# Mutating a nanobody against a Planctomycetota 1,4-dihydroxy-2-naphthoyl-CoA hydrolase

The starting design was a 112-residue nanobody modelled against a 1,4-dihydroxy-2-naphthoyl-CoA hydrolase from Planctomycetota. All structures and binding outcomes here were computed, and none was measured.

Target sequence: MSEPTGNAPFKTQRLVEFHDTDMAGIMHFASFFHYMESAEHEMIRSLGFSVHTEHEGQKLSFPRVSVSCDFHSPARSEDILDIAIRVTKIGTSSVSYDFRFTCEGREVATGAITAVCCSVTPGEPIAAVPLPSDIVEKLKTYAA

Starting nanobody: EVQLVESGGGLVQAGGSLRLSCVASGITLFSYLTAWYRQPPGNERDWVATIYKKKTRYADSVKGRFTVSRDNAKNTLYLQMNSLEPEDTATYYCWDNKQQIWGQGTLVTVSS

Here is the predicted structure of the unmutated complex.
Amino acid sequence: MSEPTGNAPFKTQRLVEFHDTDMAGIMHFASFFHYMESAEHEMIRSLGFSVHTEHEGQKLSFPRVSVSCDFHSPARSEDILDIAIRVTKIGTSSVSYDFRFTCEGREVATGAITAVCCSVTPGEPIAAVPLPSDIVEKLKTYAA
Amino acid sequence: EVQLVESGGGLVQAGGSLRLSCVASGITLFSYLTAWYRQPPGNERDWVATIYKKKTRYADSVKGRFTVSRDNAKNTLYLQMNSLEPEDTATYYCWDNKQQIWGQGTLVTVSS
């Protein structure tokens, strides 16, 4: 197995809930996007911030501009998914992640999300702003 | 309010054993996926073991040495750690998947 040249990924686990499956107990494709978002939130909290963070009095948000997922094998109700996240790119105002889902070593799915750092001011359209430097440093913890 | 409180950490010599406890309130451990993680000094938090109903899983580094279990009557999660090695030195945390709640941790130091 080739060794990565970057930092280790963020890792978590998720129970496949019954409500996220079809009648045969197989996880719906759309549920993977919710699981990616939840896992990203876990990673962000582990770094000491949240998706609704404030920086120097400015409320920030991280809307998604691109999401994708490739499905390799089924996950079933009550399976325990292993989820690994790497930060694949840190732009001026954007951050990209990849996601790997496995179940007992079997590859289930791979995904990607790109989010943009935006200022939130009530009554105004959201606007892209540069990622705060402290957030950039935190995200480097899991840079691929 | 959901709380997880770890205990049972301490200083132990290599080859020794230790049993950690995590007492939960506000949730029923049997109904949720719960886990042990550890954070070695100066390193990232690493997964150790997971339990959901009858299913258990272990990180390769602890398989065969550590056993996760629970006592439903006491709403308590356990980690039995045997054949401890200095690399097992870490703060050990209990984690609940549903609420995304961590305990405050209990320090385990394994001396050679």

Numbering runs sequentially along each chain, without an antibody scheme. The nanobody sat across two target strands, Thr12 to Leu15 and Glu78 to Ile80, and reached a helix carrying Glu42 and Arg45. Its CDR1 contributed Leu33, while CDR2 supplied Thr50, Tyr52, Lys53, Lys55 and Arg57. From CDR3, Asn97 met the first strand and Gln100 met the helix. Each trial mutated the running best, initially this design, and was compared with it.

## Trial 1: Leu33→Gln/Asn97→Gln

Leu33 rested against the target's Leu15 and Ile80, and Asn97 hydrogen-bonded to the backbone of target Gln13. Turning both into glutamine greatly reduced predicted binding, and the variant could not be placed reliably. A polar amide probably suited the hydrophobic patch poorly, although the two mutations were not separated.

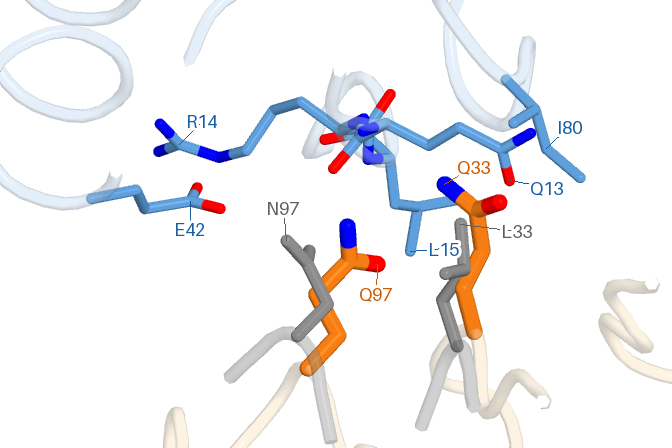
Leu33→Gln/Asn97→Gln overlaid on the earlier pose near target Gln13, Leu15 and Ile80, with old side chains gray, new ones orange and target residues blue. Each close-up shows one of several predicted models, with close polar atoms joined by dashes; the discussion ignores those that don't recur across predictions.

## Trial 2: Lys55→Arg/Arg57→His/Asn97→Asp

All three original residues hydrogen-bonded to target backbone: Lys55 at Glu78, Arg57 at Ile80 (which it also leaned against) and Asn97 at Gln13. The combination was predicted to weaken binding sharply. No dependable pose emerged. Histidine lacks arginine's reach and aspartate lacks asparagine's side-chain donor, so several bonds may have suffered together.

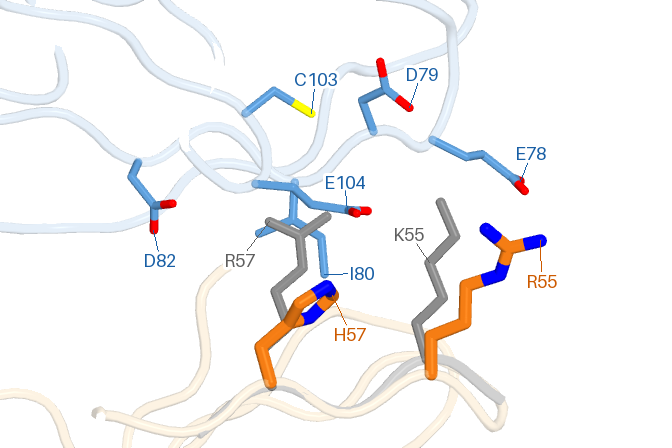
Lys55→Arg and Arg57→His overlaid on the earlier pose near target Glu78, Asp79 and Ile80.

## Trial 3: Lys53→Asp/Lys55→Thr/Arg57→Tyr

Lys53 formed a salt bridge with target Glu78, while Lys55 and Arg57 held the backbone of that strand. Predicted binding fell steeply with these replacements, leaving the pose uncertain. They removed three positive charges and added a negative one beside an acidic stretch of the target, a plausible combined cause.

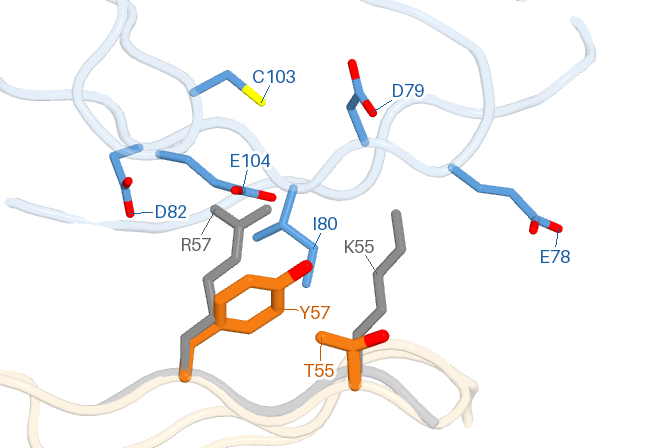
Lys55→Thr and Arg57→Tyr overlaid on the earlier pose beside target Glu78, Asp79 and Ile80.

## Trial 4: Tyr52→Leu

Tyr52 lay against the target's Leu15 and Glu78 and hydrogen-bonded to the latter. Leucine alone was enough to reduce predicted binding greatly, and no trustworthy complex was obtained. It kept hydrophobic character but had neither the flat ring nor the hydroxyl, suggesting that this site needed more than a greasy side chain.

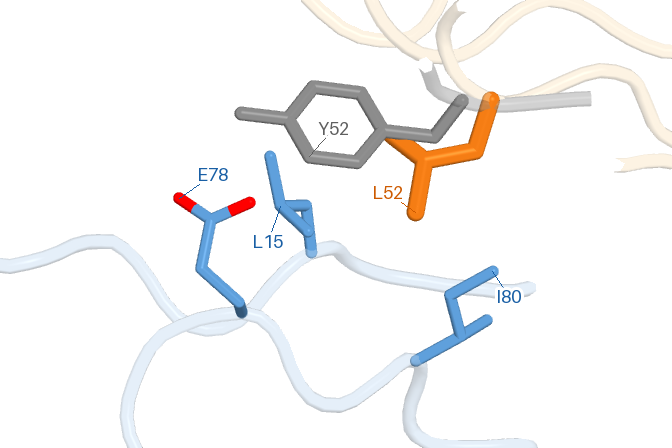
Tyr52→Leu beside target Leu15, Glu78 and Ile80.

## Trial 5: Arg57→His

This trial isolated one mutation from trial 2, at the arginine that touched target Ile80 and bonded to its backbone. Histidine was predicted to weaken binding severely, with no reliable placement. Being shorter and mostly neutral, it probably could not replace arginine's reach or charge.

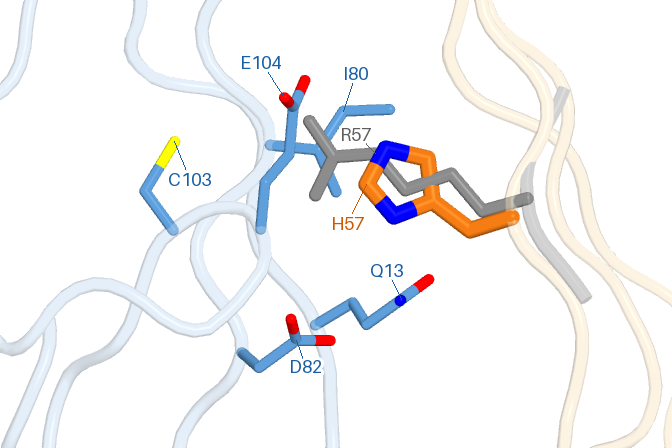
Arg57→His near target Ile80, Asp82 and Glu104.

## Trial 6: Leu33→Asn/Arg57→Asp

Both original residues contacted target Ile80, and Leu33 also covered target Leu15. With asparagine and aspartate in their places, predicted binding was much reduced. The complex was too uncertain to inspect, but lost hydrophobic cover and a reversed charge could each have contributed.

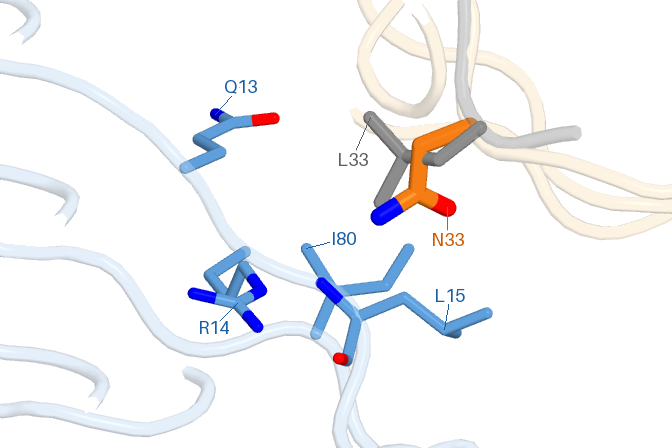
Leu33→Asn overlaid on the earlier pose near target Leu15 and Ile80.

## Trial 7: Arg57→Gly

Glycine removed the whole side chain that had lain along target Ile80. The result was a large reduction in predicted binding and an unresolved pose. Since glycine adds no bulk, this suggested that arginine supplied something useful and that crowding alone had not been histidine's problem.

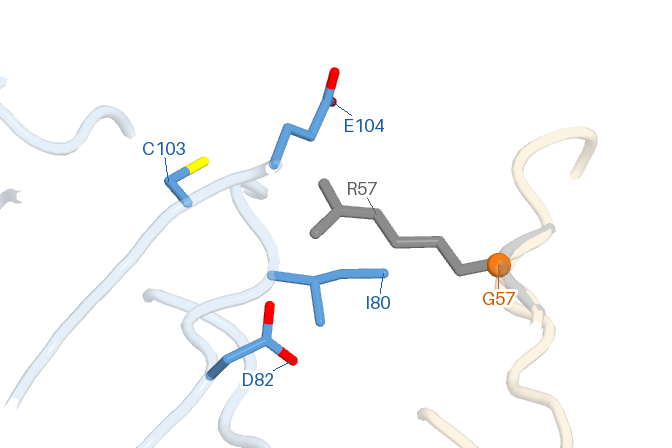
Arg57→Gly overlaid on the earlier pose near target Ile80, Asp82 and Glu104.

## Trial 8: Thr34→Leu/Gln99→Arg

Neither Thr34 in CDR1 nor Gln99 in CDR3 made lasting contact with the target. Predicted binding improved, and this variant became the running best. The new residues made no lasting contact either, so direct interactions did not explain the gain. An effect on loop support or overall charge was possible, but neither mutation could be credited individually.

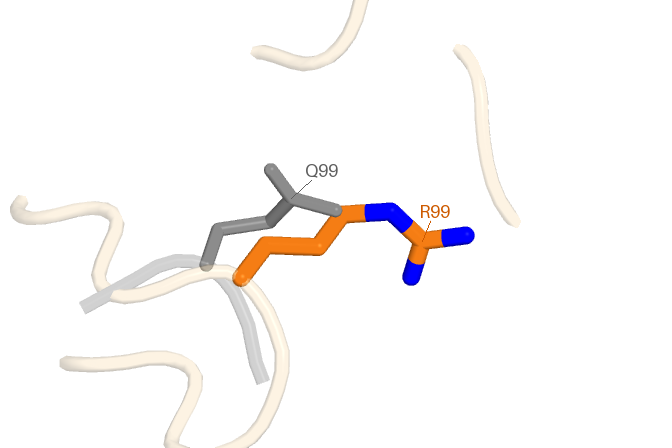
Gln99→Arg, with no target residue close enough to be drawn.

## Trial 9: Asn97→Glu

In the running best, Asn97 bonded to the backbone of target Gln13 and rested against target Arg14. Glutamate was predicted to strengthen binding and was carried forward.

Glu97 stayed against Arg14, but its backbone partner was now target Leu15. The nanobody's Lys98 also gained a salt bridge with Glu17, in a target loop. The longer side chain may have reached a better hydrogen-bonding position, and its charge may have suited Arg14, apparently outweighing its closeness to the like-charged Glu17.

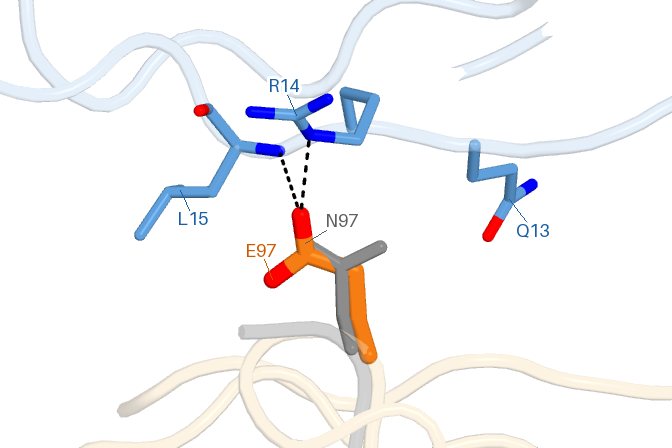
Asn97→Glu beside target Gln13, Arg14 and Leu15.

## Trial 10: Lys55→Ile/Gln100→His

Lys55 bonded to the backbone of target Glu78, while Gln100 lay against target Glu42 and hydrogen-bonded to target Arg45. Replacing the pair reduced predicted binding substantially.

Ile55 only grazed target Ile80, and His100 kept the Glu42 contact without the Arg45 bond. The bridge from Lys98 to target Glu17 also disappeared. Losing hydrogen bonds at both ends of the interface was the likely cost.

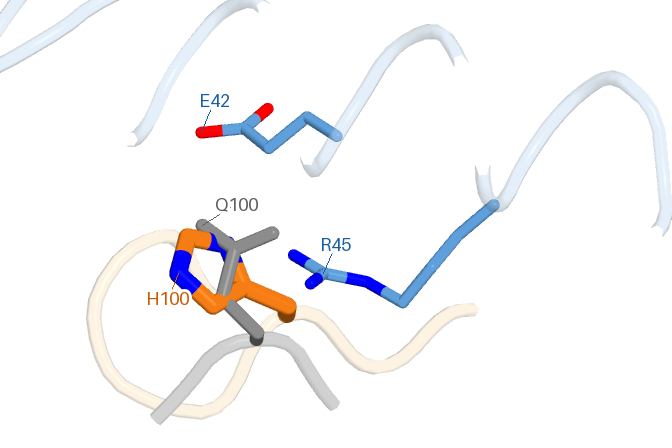
Gln100→His beside target Glu42 and Arg45.

## Trial 11: Thr28→Asp/Leu29→Val/Tyr32→Arg

None of these CDR1 residues touched the target consistently. Together the mutations improved predicted binding, making this the new running best.

The replacements also stayed clear of the target, and the salt bridge between Lys98 and target Glu17 was lost, so that bridge seemed dispensable. The contacts offered no explanation for the gain, though a change in CDR1 shape was conceivable.

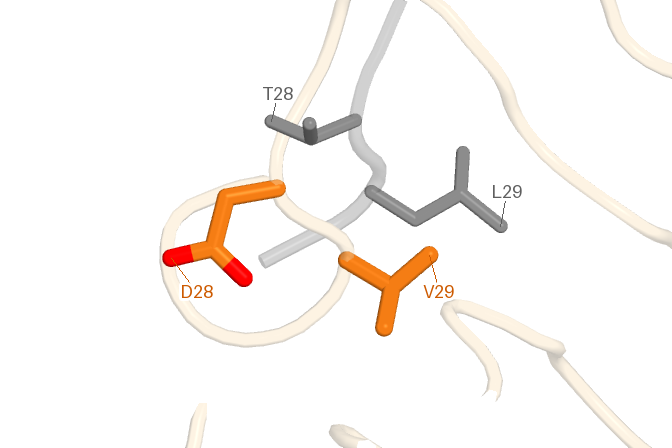
Thr28→Asp and Leu29→Val, with no target residue near enough to be drawn.

## Trial 12: Arg57→Glu

By this stage Arg57 no longer held a steady contact with the target. Reversing its charge was predicted to weaken binding drastically, and the nanobody had no reliable position. The original Ile80 bond therefore seemed not to be the whole story. Attraction to nearby acidic target residues, such as Glu104, would fit every substitution tried here, since each removed the positive charge.

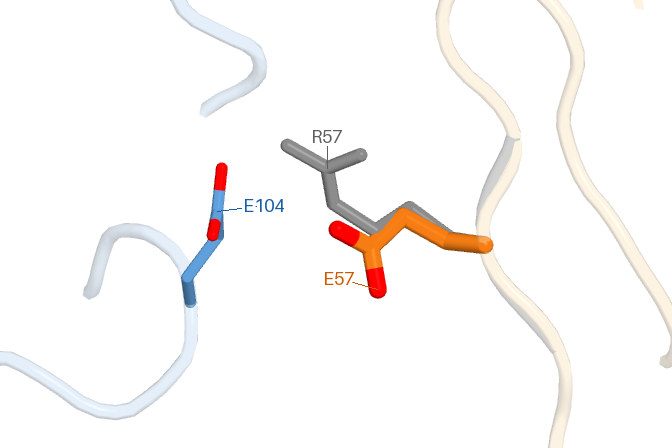
Arg57→Glu overlaid on the earlier pose near target Glu104.

## Trial 13: Leu33→Phe/Thr50→Ala/Tyr52→Met

Leu33 covered the target's Leu15 and Ile80, Thr50 touched and hydrogen-bonded to its Gln13, and Tyr52 spanned its Leu15 and Glu78. Predicted binding dropped heavily for the triple mutant, which lacked a credible pose. Alanine and methionine both removed hydrogen-bonding hydroxyls, while phenylalanine added bulk, and any of these could have disturbed the fit.

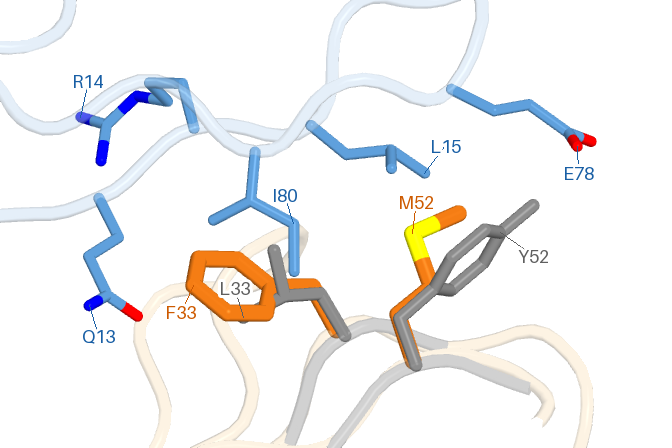
Leu33→Phe and Tyr52→Met overlaid on the earlier pose near target Leu15, Glu78 and Ile80.

## Trial 14: Tyr52→Leu/Trp95→Tyr/Gln100→Tyr

Tyr52 engaged target Leu15 and Glu78, and Gln100 engaged target Glu42 and Arg45. Trp95 in CDR3 only brushed the target's Thr12, Gln13, Arg14 and Glu42. These mutations were predicted to weaken binding greatly.

New hydrogen bonds did form, from Tyr95 to Glu42 and from Tyr100 to target Arg14 and Ser38. However, Leu52 retained only Leu15, and the Arg45 bond was gone. The nanobody's Glu97 also lost its hold on Arg14 and Leu15 and ended up near the like-charged Glu42. The new bonds apparently could not compensate for those disruptions.

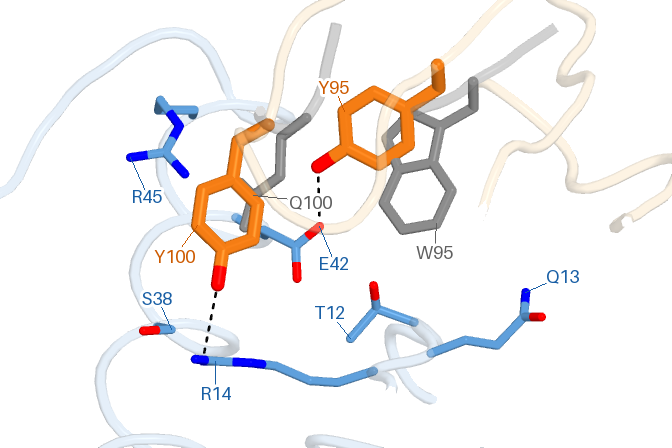
Trp95→Tyr and Gln100→Tyr near target Arg14, Ser38, Glu42 and Arg45.

## Trial 15: Lys55→Tyr

Here only the lysine bonded to the backbone of target Glu78 was changed. Predicted binding was strongly reduced. Tyr55 found no stable partner, and a new salt bridge between the nanobody's Glu97 and target Arg14 did not rescue the design. Lysine's flexible reach and charged amine seemed well suited to this strand edge.

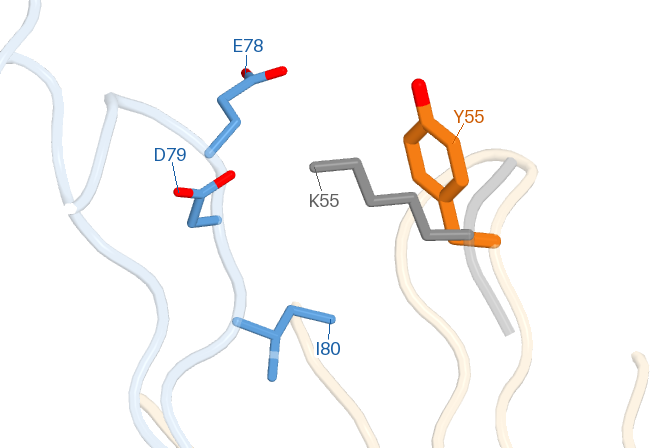
Lys55→Tyr near target Glu78, Asp79 and Ile80.

## Trial 16: Leu33→Phe/Tyr52→Arg/Glu97→Ile

All three original residues met target Leu15, Leu33 and Tyr52 through close contact and Glu97 through a backbone bond. They also touched target Ile80, Glu78 and Arg14, respectively. The replacements caused a large fall in predicted binding, with no well-defined complex. Arginine might have paired with Glu78, but it put charge beside a hydrophobic patch, and isoleucine had no side-chain group to hydrogen-bond with.

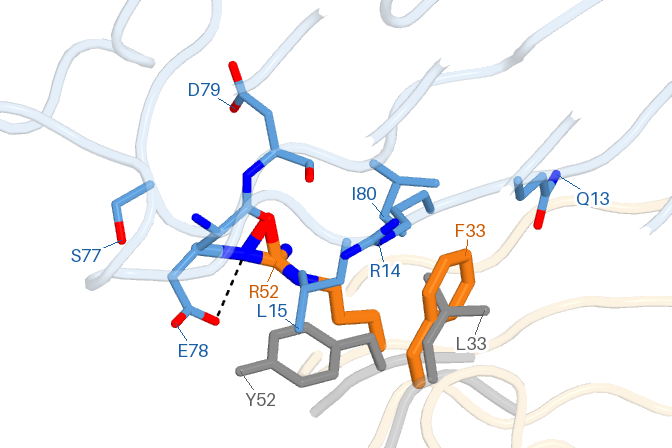
Leu33→Phe and Tyr52→Arg near target Leu15, Glu78 and Ile80.

## Trial 17: Tyr52→Trp/Glu97→Leu

Tyr52 hydrogen-bonded to target Glu78, and Glu97 to the backbone of target Leu15. Exchanging them for more hydrophobic residues was predicted to weaken binding considerably.

Trp52 spread over the target's Leu15, Glu78 and Ile80, while Leu97 rested on its Gln13. Both original hydrogen bonds vanished, although the nanobody's Gln100 gained one to target Glu42. Broader nonpolar contact appeared to be a poor exchange for those specific bonds.

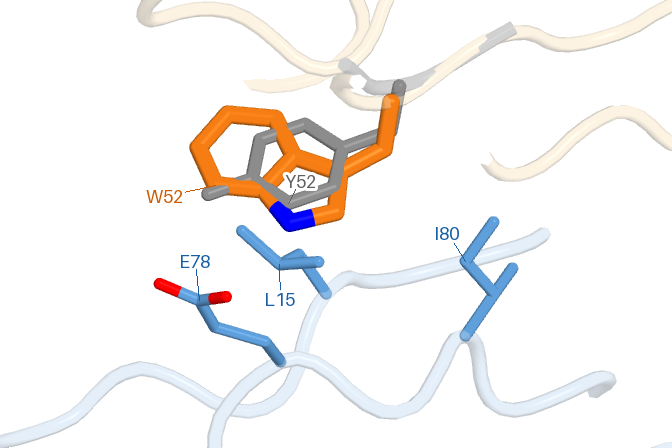
Tyr52→Trp against target Leu15, Glu78 and Ile80.

## Trial 18: Leu33→Phe/Glu97→Gln/Gln100→Arg

Leu33 sat on target Leu15 and Ile80, Glu97 engaged target Arg14 and Leu15, and Gln100 met target Glu42 and Arg45. With all three mutated, predicted binding was greatly reduced.

Phe33 kept the hydrophobic contacts and added target Gln13. Gln97 hydrogen-bonded to Arg14 but lost the Leu15 backbone bond. Arg100 still touched Glu42, yet lost the Arg45 bond and brought positive charge close to both Arg14 and Arg45. Repulsion was a plausible contributor, though it was not isolated.

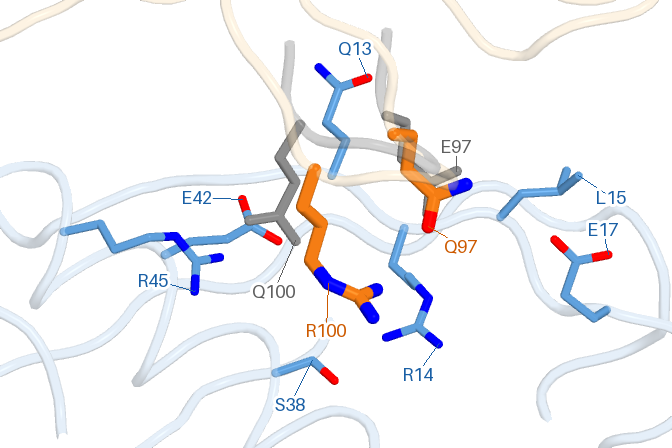
Glu97→Gln and Gln100→Arg near target Arg14, Leu15, Glu42 and Arg45.

## The overall best design

The best design came from trial 11 and carried Thr28→Asp/Leu29→Val/Tyr32→Arg/Thr34→Leu/Asn97→Glu/Gln99→Arg. Its predicted binding was greatly improved over the start, and its interface was modelled with confidence. Of the mutated residues, only Glu97 steadily touched the target. The framework residue Trp47 also rested against target Gln13.

Final nanobody: EVQLVESGGGLVQAGGSLRLSCVASGIDVFSRLLAWYRQPPGNERDWVATIYKKKTRYADSVKGRFTVSRDNAKNTLYLQMNSLEPEDTATYYCWDEKRQIWGQGTLVTVSS

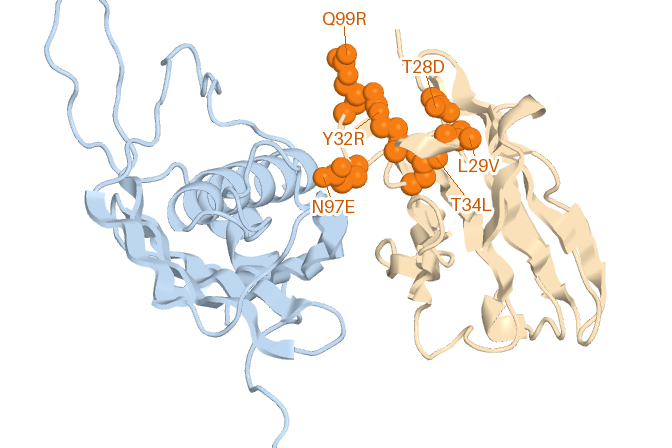
The whole final complex, with the target pale blue, the nanobody pale orange and side chains that differ from the start shown as orange spheres.

## What this target wants from a binder

The predictions favored a small hydrophobic center surrounded by well-placed polar groups. At the center, the nanobody's Leu33 covered target Leu15 and Ile80, while Tyr52 combined a ring against Leu15 with a hydrogen bond to target Glu78. Every variant that changed either fared much worse, although position 33 was never mutated alone.

Around the target's acidic strand, the predictions favored positive CDR2 residues: Lys53 for the Glu78 side chain, Lys55 for its backbone, and Arg57 even without a steady contact. Single mutations supported this at 55 and 57. Along the other strand, Thr50 supplied a small hydrogen-bonding partner for target Gln13, and glutamate was preferred over asparagine at 97, beside target Arg14 and Leu15. At the helix, neutral, polar Gln100 suited the oppositely charged Glu42 and Arg45. Support for positions 50, 53 and 100 came only from contacts and combined mutations.

The predictions argued against stripping positive charge from CDR2, putting polar residues on the hydrophobic patch, trading hydrogen bonds for bulk, or placing arginine near the target's own arginines. They favored preserving the central contacts while exploring nearby CDR1 and CDR3 positions that did not touch the target.